# Side-chain swaps in a nanobody against a Penicillium protein

The target was a ribonuclease H1 N-terminal domain-containing protein from Penicillium.

Target sequence: MYVLYKGRVDRPTIFSSWASVHPRVTGVCGAEFKEVNNLEEARASMKAKGIKEYDEVIRSTVHGSHRKARGKYYAVALGKTTGIFEDWGEVENATKGVKYACQQRFDTESEAKEFIDDWNEAFADIWRQEIRDGLKDGWRVKSLDLDLASVLTKRSNEANAESDLVSRLNQLEVSKLAR

Starting nanobody, numbered sequentially along the chain: EVQLVESGGGLVQPGGSLRLSCAASGRTYNIGNMAWFRQAPGQEREFVAGINLIGGFTLYADSVRGRFTNSRDNSKNTLYLQMNSLRAEDTAVYYCAAAEPLSLPGFFSPSAFDYWGQGTLVTVSS

Modelled complex:
Amino acid sequence: MYVLYKGRVDRPTIFSSWASVHPRVTGVCGAEFKEVNNLEEARASMKAKGIKEYDEVIRSTVHGSHRKARGKYYAVALGKTTGIFEDWGEVENATKGVKYACQQRFDTESEAKEFIDDWNEAFADIWRQEIRDGLKDGWRVKSLDLDLASVLTKRSNEANAESDLVSRLNQLEVSKLAR
Amino acid sequence: EVQLVESGGGLVQPGGSLRLSCAASGRTYNIGNMAWFRQAPGQEREFVAGINLIGGFTLYADSVRGRFTNSRDNSKNTLYLQMNSLRAEDTAVYYCAAAEPLSLPGFFSPSAFDYWGQGTLVTVSS
């Protein structure tokens, strides 16, 4: 469990996955977070800081209290090559020399996949906020690459037609501004 | 480290076109964002156009929207800025900038960028 007090977040947040925290604190001046053993400790840490309004983002990969000794699945979320590997040599090649490479070992392929999905979602959330801030400052999004648009809309409900990606980003911005 | 070299600046008449290039070398896999900034005499550097290299999307300042186009050649680690319908107010030194993948806070701000080129002068004058 991770308690994020300050970073690339709208408010303090409890995360279950390092993949969700890594892009929100890495390279961020004044970032403040800590690792705790369970959700109860995370909530107590918020209370101890007098924080009453915070979010919780808890993934099914919270199996940390039960650990198998022989996990062979490596998730690389940020590297020269991203994906799931079973060979350390491939992981080393994918991450060597990459500043702030993000990778973790798991017992199952499903957990490794969820780690990468968590990282992509965190990265997409950060970019959605940067785009919203730019739109408020008078920017216009001229075009989107399909790969980024897929990442940005992956959490919007389902694998949808890619032709609507710009309108989805605009819809998110309009919904926020309507408040 | 990463090195950035701009080229393609010059003198052009109003309404003309110019294409800037920014060649990146060194540890280019540590670049997540690239951008063009410009600085006219007596002014602060201002954002012109940016590209996220992980996701491949581009953003533009309102002052250049519809006239300038960012594009990239991944095989050559080169960022291009196609500038059309140039105006006198586009006269400036144009800088290429690059940031690590997670140097995101205010990527419209010069302070969000870790690496800078030396600049290339664009003069729009009749």

All structures, and all verdicts on whether a swap strengthened, weakened or maintained binding, came from computation rather than measurement.

1. The first variant carried Asn52Tyr in the nanobody's CDR2. The starting design, which served as the parent, could not be placed reliably on the target, so the partners of Asn52 were unknown. The variant underperformed in silico. Its placement was also uncertain, leaving no structural explanation for the cost of the larger ring.

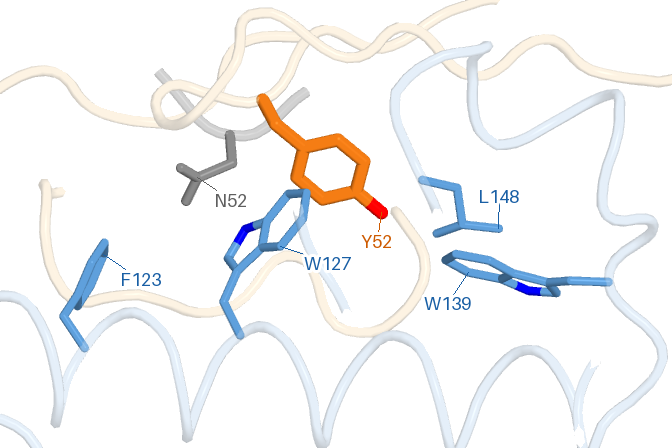
Asn52Tyr is shown with the old side chain in gray, the new one in orange, and target Phe123, Trp127, Trp139 and Leu148 in blue. The close-ups each come from a single predicted structure, whose polar contacts are dashed; only those that persist from model to model count as bonds in the text.

2. Asn52Arg + Phe108Gly added a positive charge to CDR2 and removed a ring from CDR3, at positions with no established contacts. This variant was predicted to bind worse than the parent. No dependable binding mode emerged, and the effects of the two swaps could not be separated.

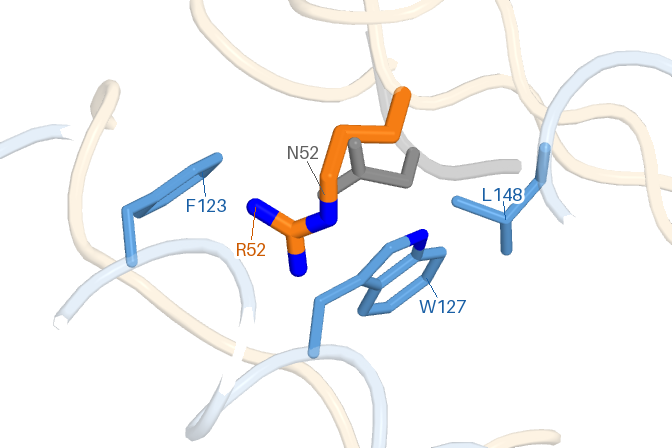
Asn52Arg is shown with target Phe123, Trp127 and Leu148.

3. Leu59Arg replaced a hydrophobic CDR2 residue, its partners likewise unknown, with a long, charged one. Predicted binding was worse, and the starting design remained the parent. The modelled complex was too uncertain to show why.

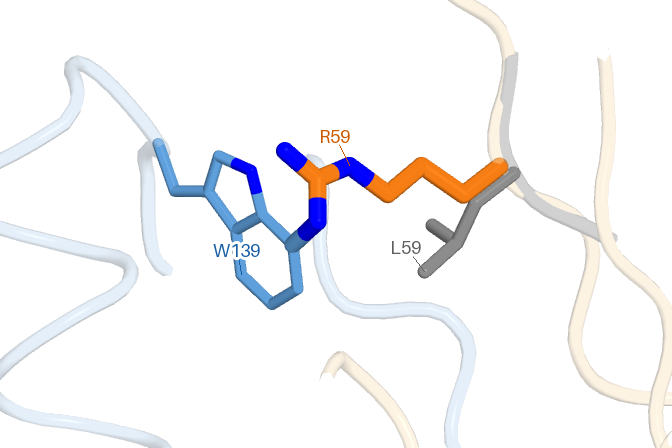
Leu59Arg is shown near target Trp139, with the parent laid onto the variant's pose.

4. Leu104Phe exchanged a branched CDR3 side chain with no assignable contacts for an aromatic ring. The variant outperformed the parent in silico by a wide margin and took its place. The nanobody now had a well-defined position, with Phe104 against target Arg8, Phe123, Ile126, Trp127 and Glu130. The broad ring probably filled this partly aromatic site better than leucine and anchored the loop.

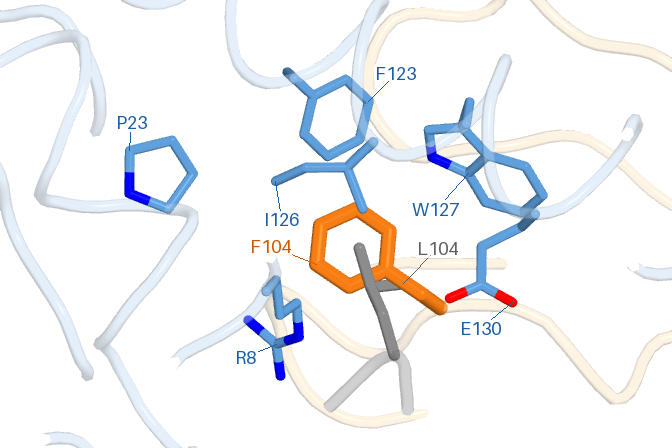
Leu104Phe is shown among target Arg8, Pro23, Phe123, Ile126, Trp127 and Glu130.

5. Ile54Leu + Gly106Arg altered a CDR2 residue resting on target Phe123 and a CDR3 glycine with no lasting contact. The pair was predicted to bind better and was carried forward. Leu54 still met Phe123, while Arg106 formed salt bridges with target Glu130, Asp133 and Asp137. The nanobody shifted: its Phe108 moved from target Trp139 to Trp127, and its Phe107 and Leu59 lost their packing against target Trp127 and Leu144, respectively. Charge pairing with the acidic helix was a plausible source of the gain, although neither swap was tested alone.

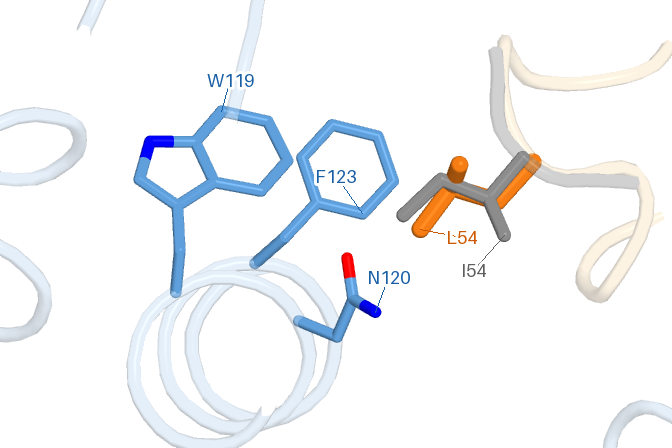
Ile54Leu is shown with target Trp119, Asn120 and Phe123.

6. In Thr58His + Phe108Leu, the original CDR2 threonine only grazed target Ser143, Leu144, Asp145 and Leu148, and the CDR3 phenylalanine lay against target Trp127. The variant underperformed badly in silico. In a shifted pose, His58 found no steady partner, Leu108 met target Trp139, and the nanobody's Phe107 took up contact with Trp127. Either a poor fit of histidine or the loss of the ring at 108 could have forced a less favorable arrangement.

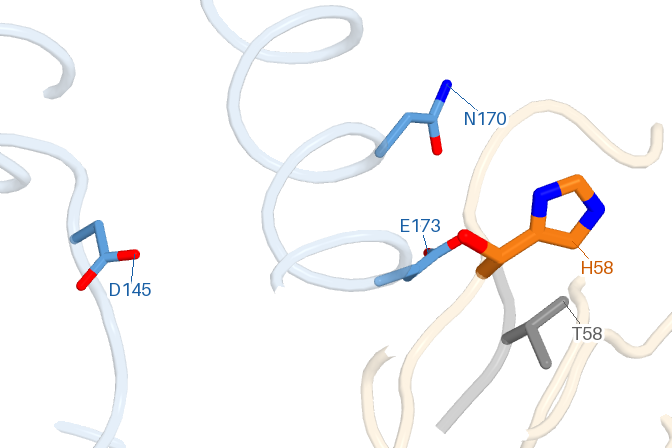
Thr58His is shown with target Asp145, Asn170 and Glu173.

7. Phe104Gln + Phe108Tyr made two CDR3 positions more polar. Phe104 had occupied the site around target Phe123, Ile126 and Trp127, and Phe108 had also touched Trp127. Binding was predicted to be far worse, and the nanobody no longer had a reliable placement. An amide was probably a poor substitute for the ring at 104, though the added hydroxyl at 108 may have contributed.

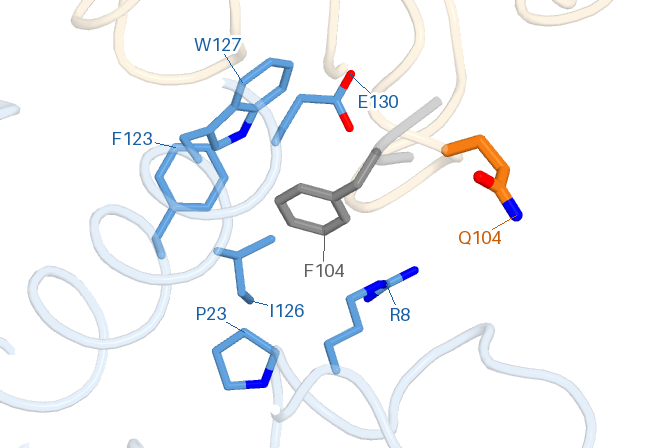
Phe104Gln is shown among target Arg8, Phe123, Ile126 and Trp127.

8. Leu102Gly removed a CDR3 side chain that lay among target Thr26, Leu78, Tyr100, Trp119 and Phe123; the residue's backbone also hydrogen-bonded to target Arg8. This single swap greatly underperformed the parent in silico, and the complex became ill-defined. Glycine presumably left a hydrophobic pocket empty and made the loop more flexible.

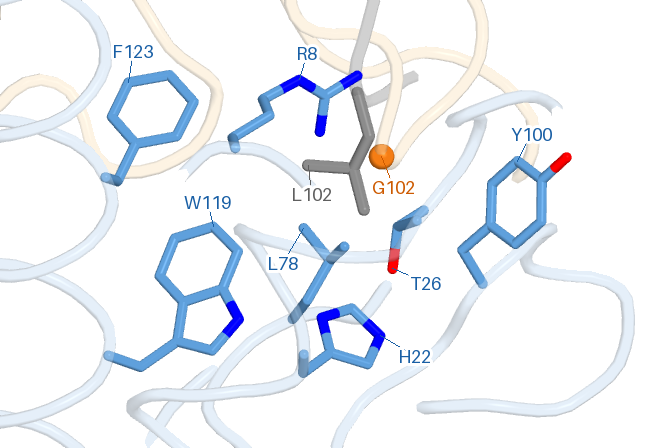
Leu102Gly is shown with target Arg8, Thr26, Leu78, Tyr100, Trp119 and Phe123.

9. Leu53His + Phe57Tyr changed CDR2, where Leu53 touched target Phe123 and Phe57 sat against target Trp127, Ile131, Trp139 and Leu148. The variant was predicted to bind much worse. Its contacts could not be assigned with confidence. Both swaps brought polar groups to nonpolar surfaces, where shedding water without gaining a hydrogen bond may have been costly.

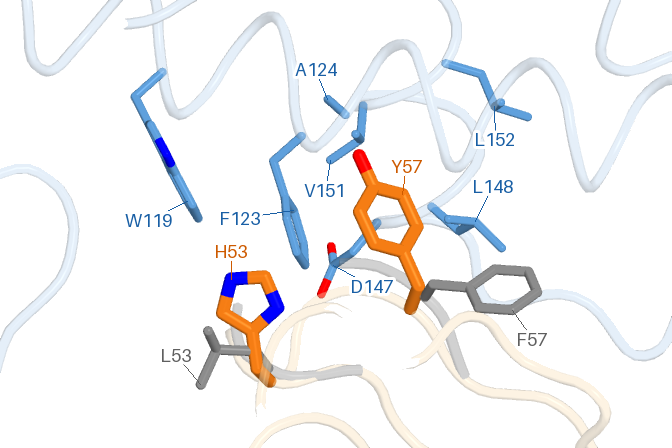
Leu53His + Phe57Tyr is shown laid onto the parent's pose, with target Trp119, Phe123, Asp147 and Leu148.

10. Leu102Ala + Phe104Asn shortened two CDR3 side chains, the first lying against target Leu78, Tyr100 and Trp119, the second against target Ile126 and Trp127, and both against target Phe123. In silico, the variant fell far below the parent. It adopted no trustworthy pose. As in variants 7 and 8, lost hydrophobic bulk was the likely cause, although each swap's share was unknown.

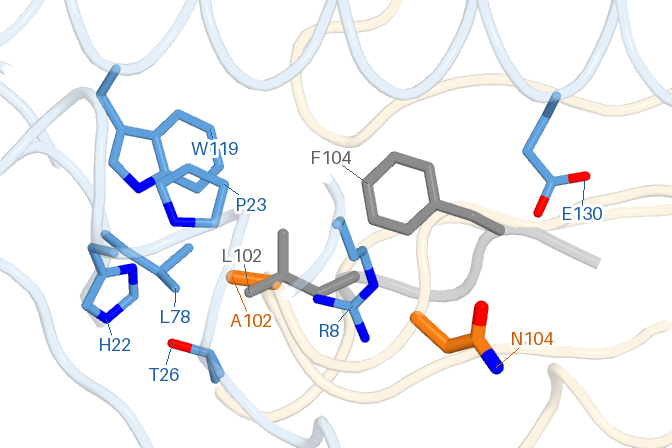
Leu102Ala + Phe104Asn is shown with target Arg8, Pro23, Thr26, Leu78, Trp119 and Glu130.

11. Gly56Val + Leu59Lys involved two lightly engaged CDR2 residues: Gly56 brushed target Asp147, Leu148 and Val151, and Leu59 brushed target Trp139 and Leu144. Much worse binding was predicted, with no clear docking position. Such faint contacts did not explain so large a loss. Valine may have strained a turn suited to glycine, or lysine may have been unwelcome beside nonpolar residues.

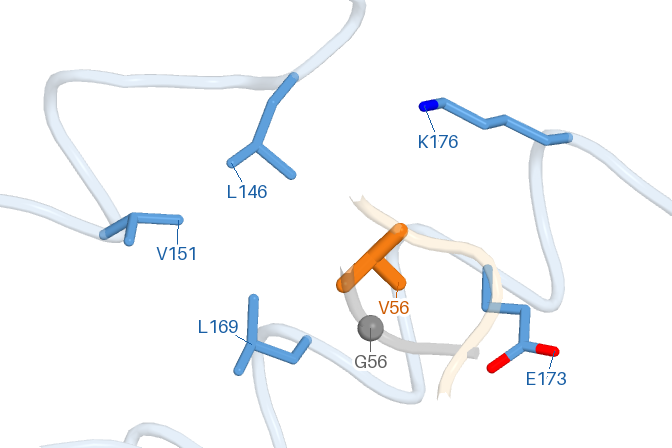
Gly56Val is shown with target Leu146, Val151, Leu169, Glu173 and Lys176.

12. Leu54Ile + Gly55Leu restored the original CDR2 residue beside target Phe123 and added a side chain where glycine had made no stable contact. The variant outperformed the parent in silico and replaced it. Ile54 touched target Trp119 and Phe123, and Leu55 reached target Phe123, Ala124, Trp127 and Val151. As the pose shifted, the nanobody's Thr58 hydrogen-bonded to target Asp145 and its Leu59 and Asp62 met target Leu148 and Lys142, respectively, while its Asn33 and Asn52 drew back from Trp127. Fuller coverage of the hydrophobic helix face probably explained the pair's advantage.

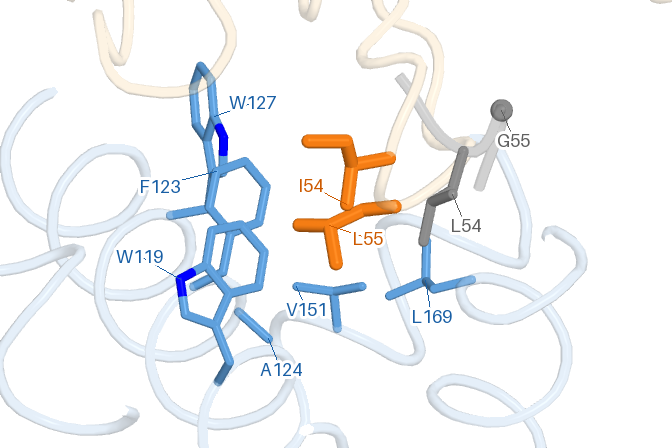
Leu54Ile + Gly55Leu is shown with target Trp119, Phe123, Ala124, Trp127 and Val151, the parent laid onto the variant's pose.

13. Leu59Asn put a small amide in place of the CDR2 leucine that now rested on target Trp139 and Leu148. The variant was predicted to bind worse. Asn59 kept Trp139 but met target Leu144 instead of Leu148. Some contacts formed elsewhere, while the nanobody's Ile54 lost target Trp119 and its Asp62 lost target Lys142. Together with the earlier arginine and lysine variants, this suggested a preference for a nonpolar residue at 59.

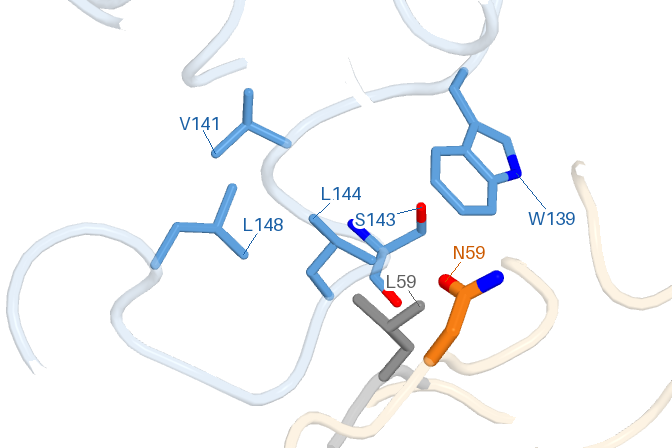
Leu59Asn is shown with target Trp139, Val141, Ser143, Leu144 and Leu148.

14. Phe57Ile + Phe107Ile replaced a CDR2 ring touching target Trp127, Asp147 and Leu148 and a CDR3 ring touching target Gly134 and Trp139. The combination underperformed in silico. Ile57 retained only Leu148 and Ile107 only Trp139, and among other rearrangements the nanobody's Thr58 lost its hydrogen bond to target Asp145. Isoleucine, though hydrophobic, apparently lacked the reach of a ring at one or both sites.

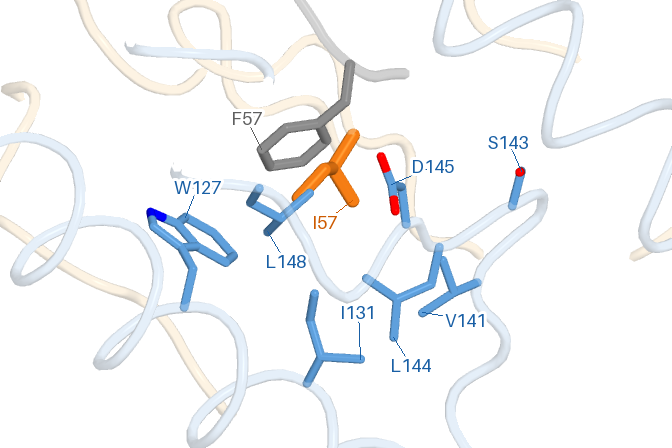
Phe57Ile is shown with target Trp127, Ile131, Asp145 and Leu148.

15. Ile54Phe + Phe57Met enlarged the CDR2 residue on target Trp119 and Phe123 and put a flexible chain in place of the ring on target Trp127, Asp147 and Leu148. The prediction was for worse binding than the parent's. Phe54 touched only Phe123, Met57 lay against target Trp127 and Ile131, and the nanobody's Leu59 also lost Leu148. Poorer coverage of Trp119 and Leu148 may have been responsible.

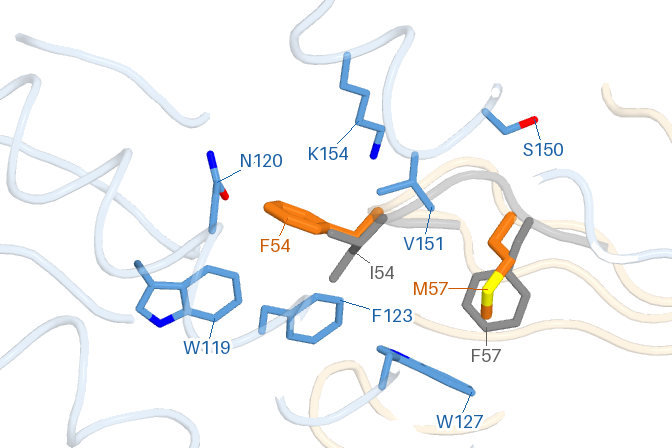
Ile54Phe + Phe57Met is shown with target Trp119, Phe123, Trp127 and Val151.

16. Asn33Tyr enlarged a CDR1 residue that only just reached target Trp127. The variant roughly matched the parent in silico and was not carried forward. Tyr33 pressed against Trp127 and hydrogen-bonded to it, and the nanobody's Asp62 traded target Lys142 for a salt bridge with target Arg140. However, nanobody Ile54 and Leu59 lost target Trp119 and Leu148, respectively, so the gains and losses seemed to cancel.

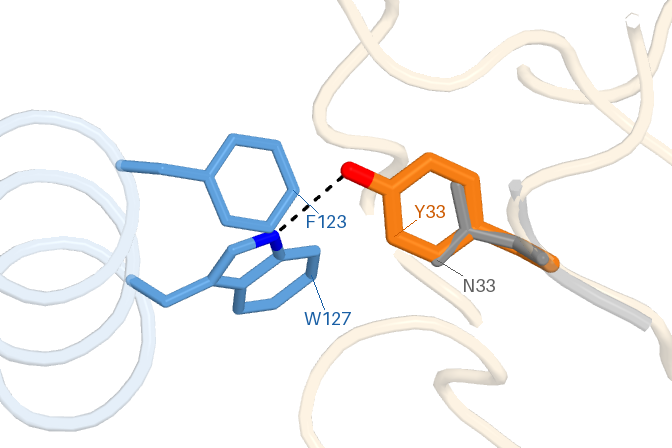
Asn33Tyr is shown with target Phe123 and Trp127.

17. Leu55Gly + Phe104Ile removed the CDR2 side chain on target Phe123, Ala124, Trp127 and Val151 and replaced the CDR3 ring on target Arg8, Phe123, Ile126 and Trp127. This variant was predicted to bind far worse. Gly55 merely skimmed Phe123, and Ile104 lost that residue while gaining target Glu130. The nanobody's Thr58 hydrogen bond and Leu59 packing also disappeared. Loosening both loops around Phe123 was the likely cause, with neither swap isolated.

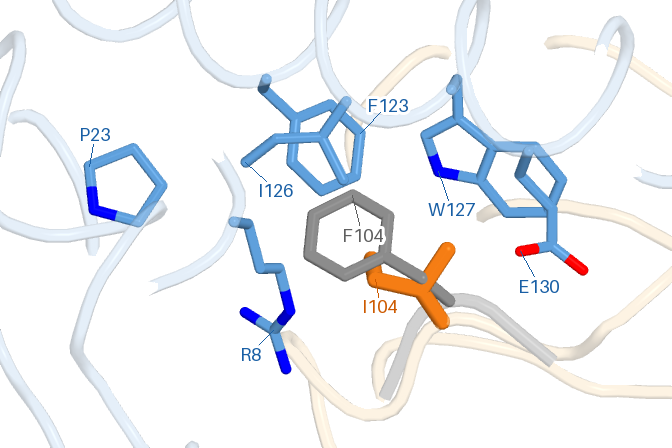
Phe104Ile is shown among target Arg8, Phe123, Ile126, Trp127 and Glu130.

The best design overall was variant 12, which differed from the start by Gly55Leu + Leu104Phe + Gly106Arg. It had a confidently modelled interface and was predicted to bind far better than the starting nanobody.

Final sequence: EVQLVESGGGLVQPGGSLRLSCAASGRTYNIGNMAWFRQAPGQEREFVAGINLILGFTLYADSVRGRFTNSRDNSKNTLYLQMNSLRAEDTAVYYCAAAEPLSFPRFFSPSAFDYWGQGTLVTVSS

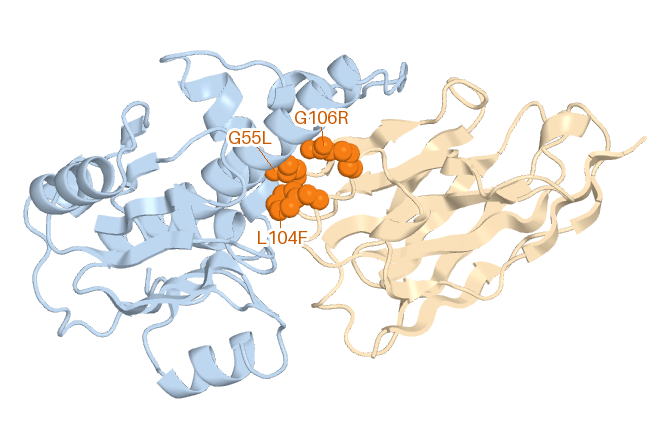
The whole final complex is shown with the target in pale blue, the nanobody in pale orange, and the side chains that differ from the start as orange spheres.

The predictions favored a binder that covered the target helix bearing Trp119, Phe123 and Trp127 with hydrophobic side chains from both CDR2 and CDR3. Single swaps gave the clearest support for an aromatic ring at nanobody position 104, leucine at 102 in the pocket beside target Leu78 and Tyr100, and leucine at 59 against target Trp139 and Leu148. Paired swaps pointed less directly to aliphatic residues at nanobody positions 54 and 55 and to phenylalanine at 57, 107 and 108.

Around this core, the favored model paired nanobody Arg106 with target Glu130 and Asp133, nanobody Thr58 with target Asp145, and nanobody Glu100, which was never varied, with target Lys99. The predictions argued against shrinking the core side chains or making them polar or charged, and, more tentatively, against added bulk at nanobody positions 52, 56 and 58.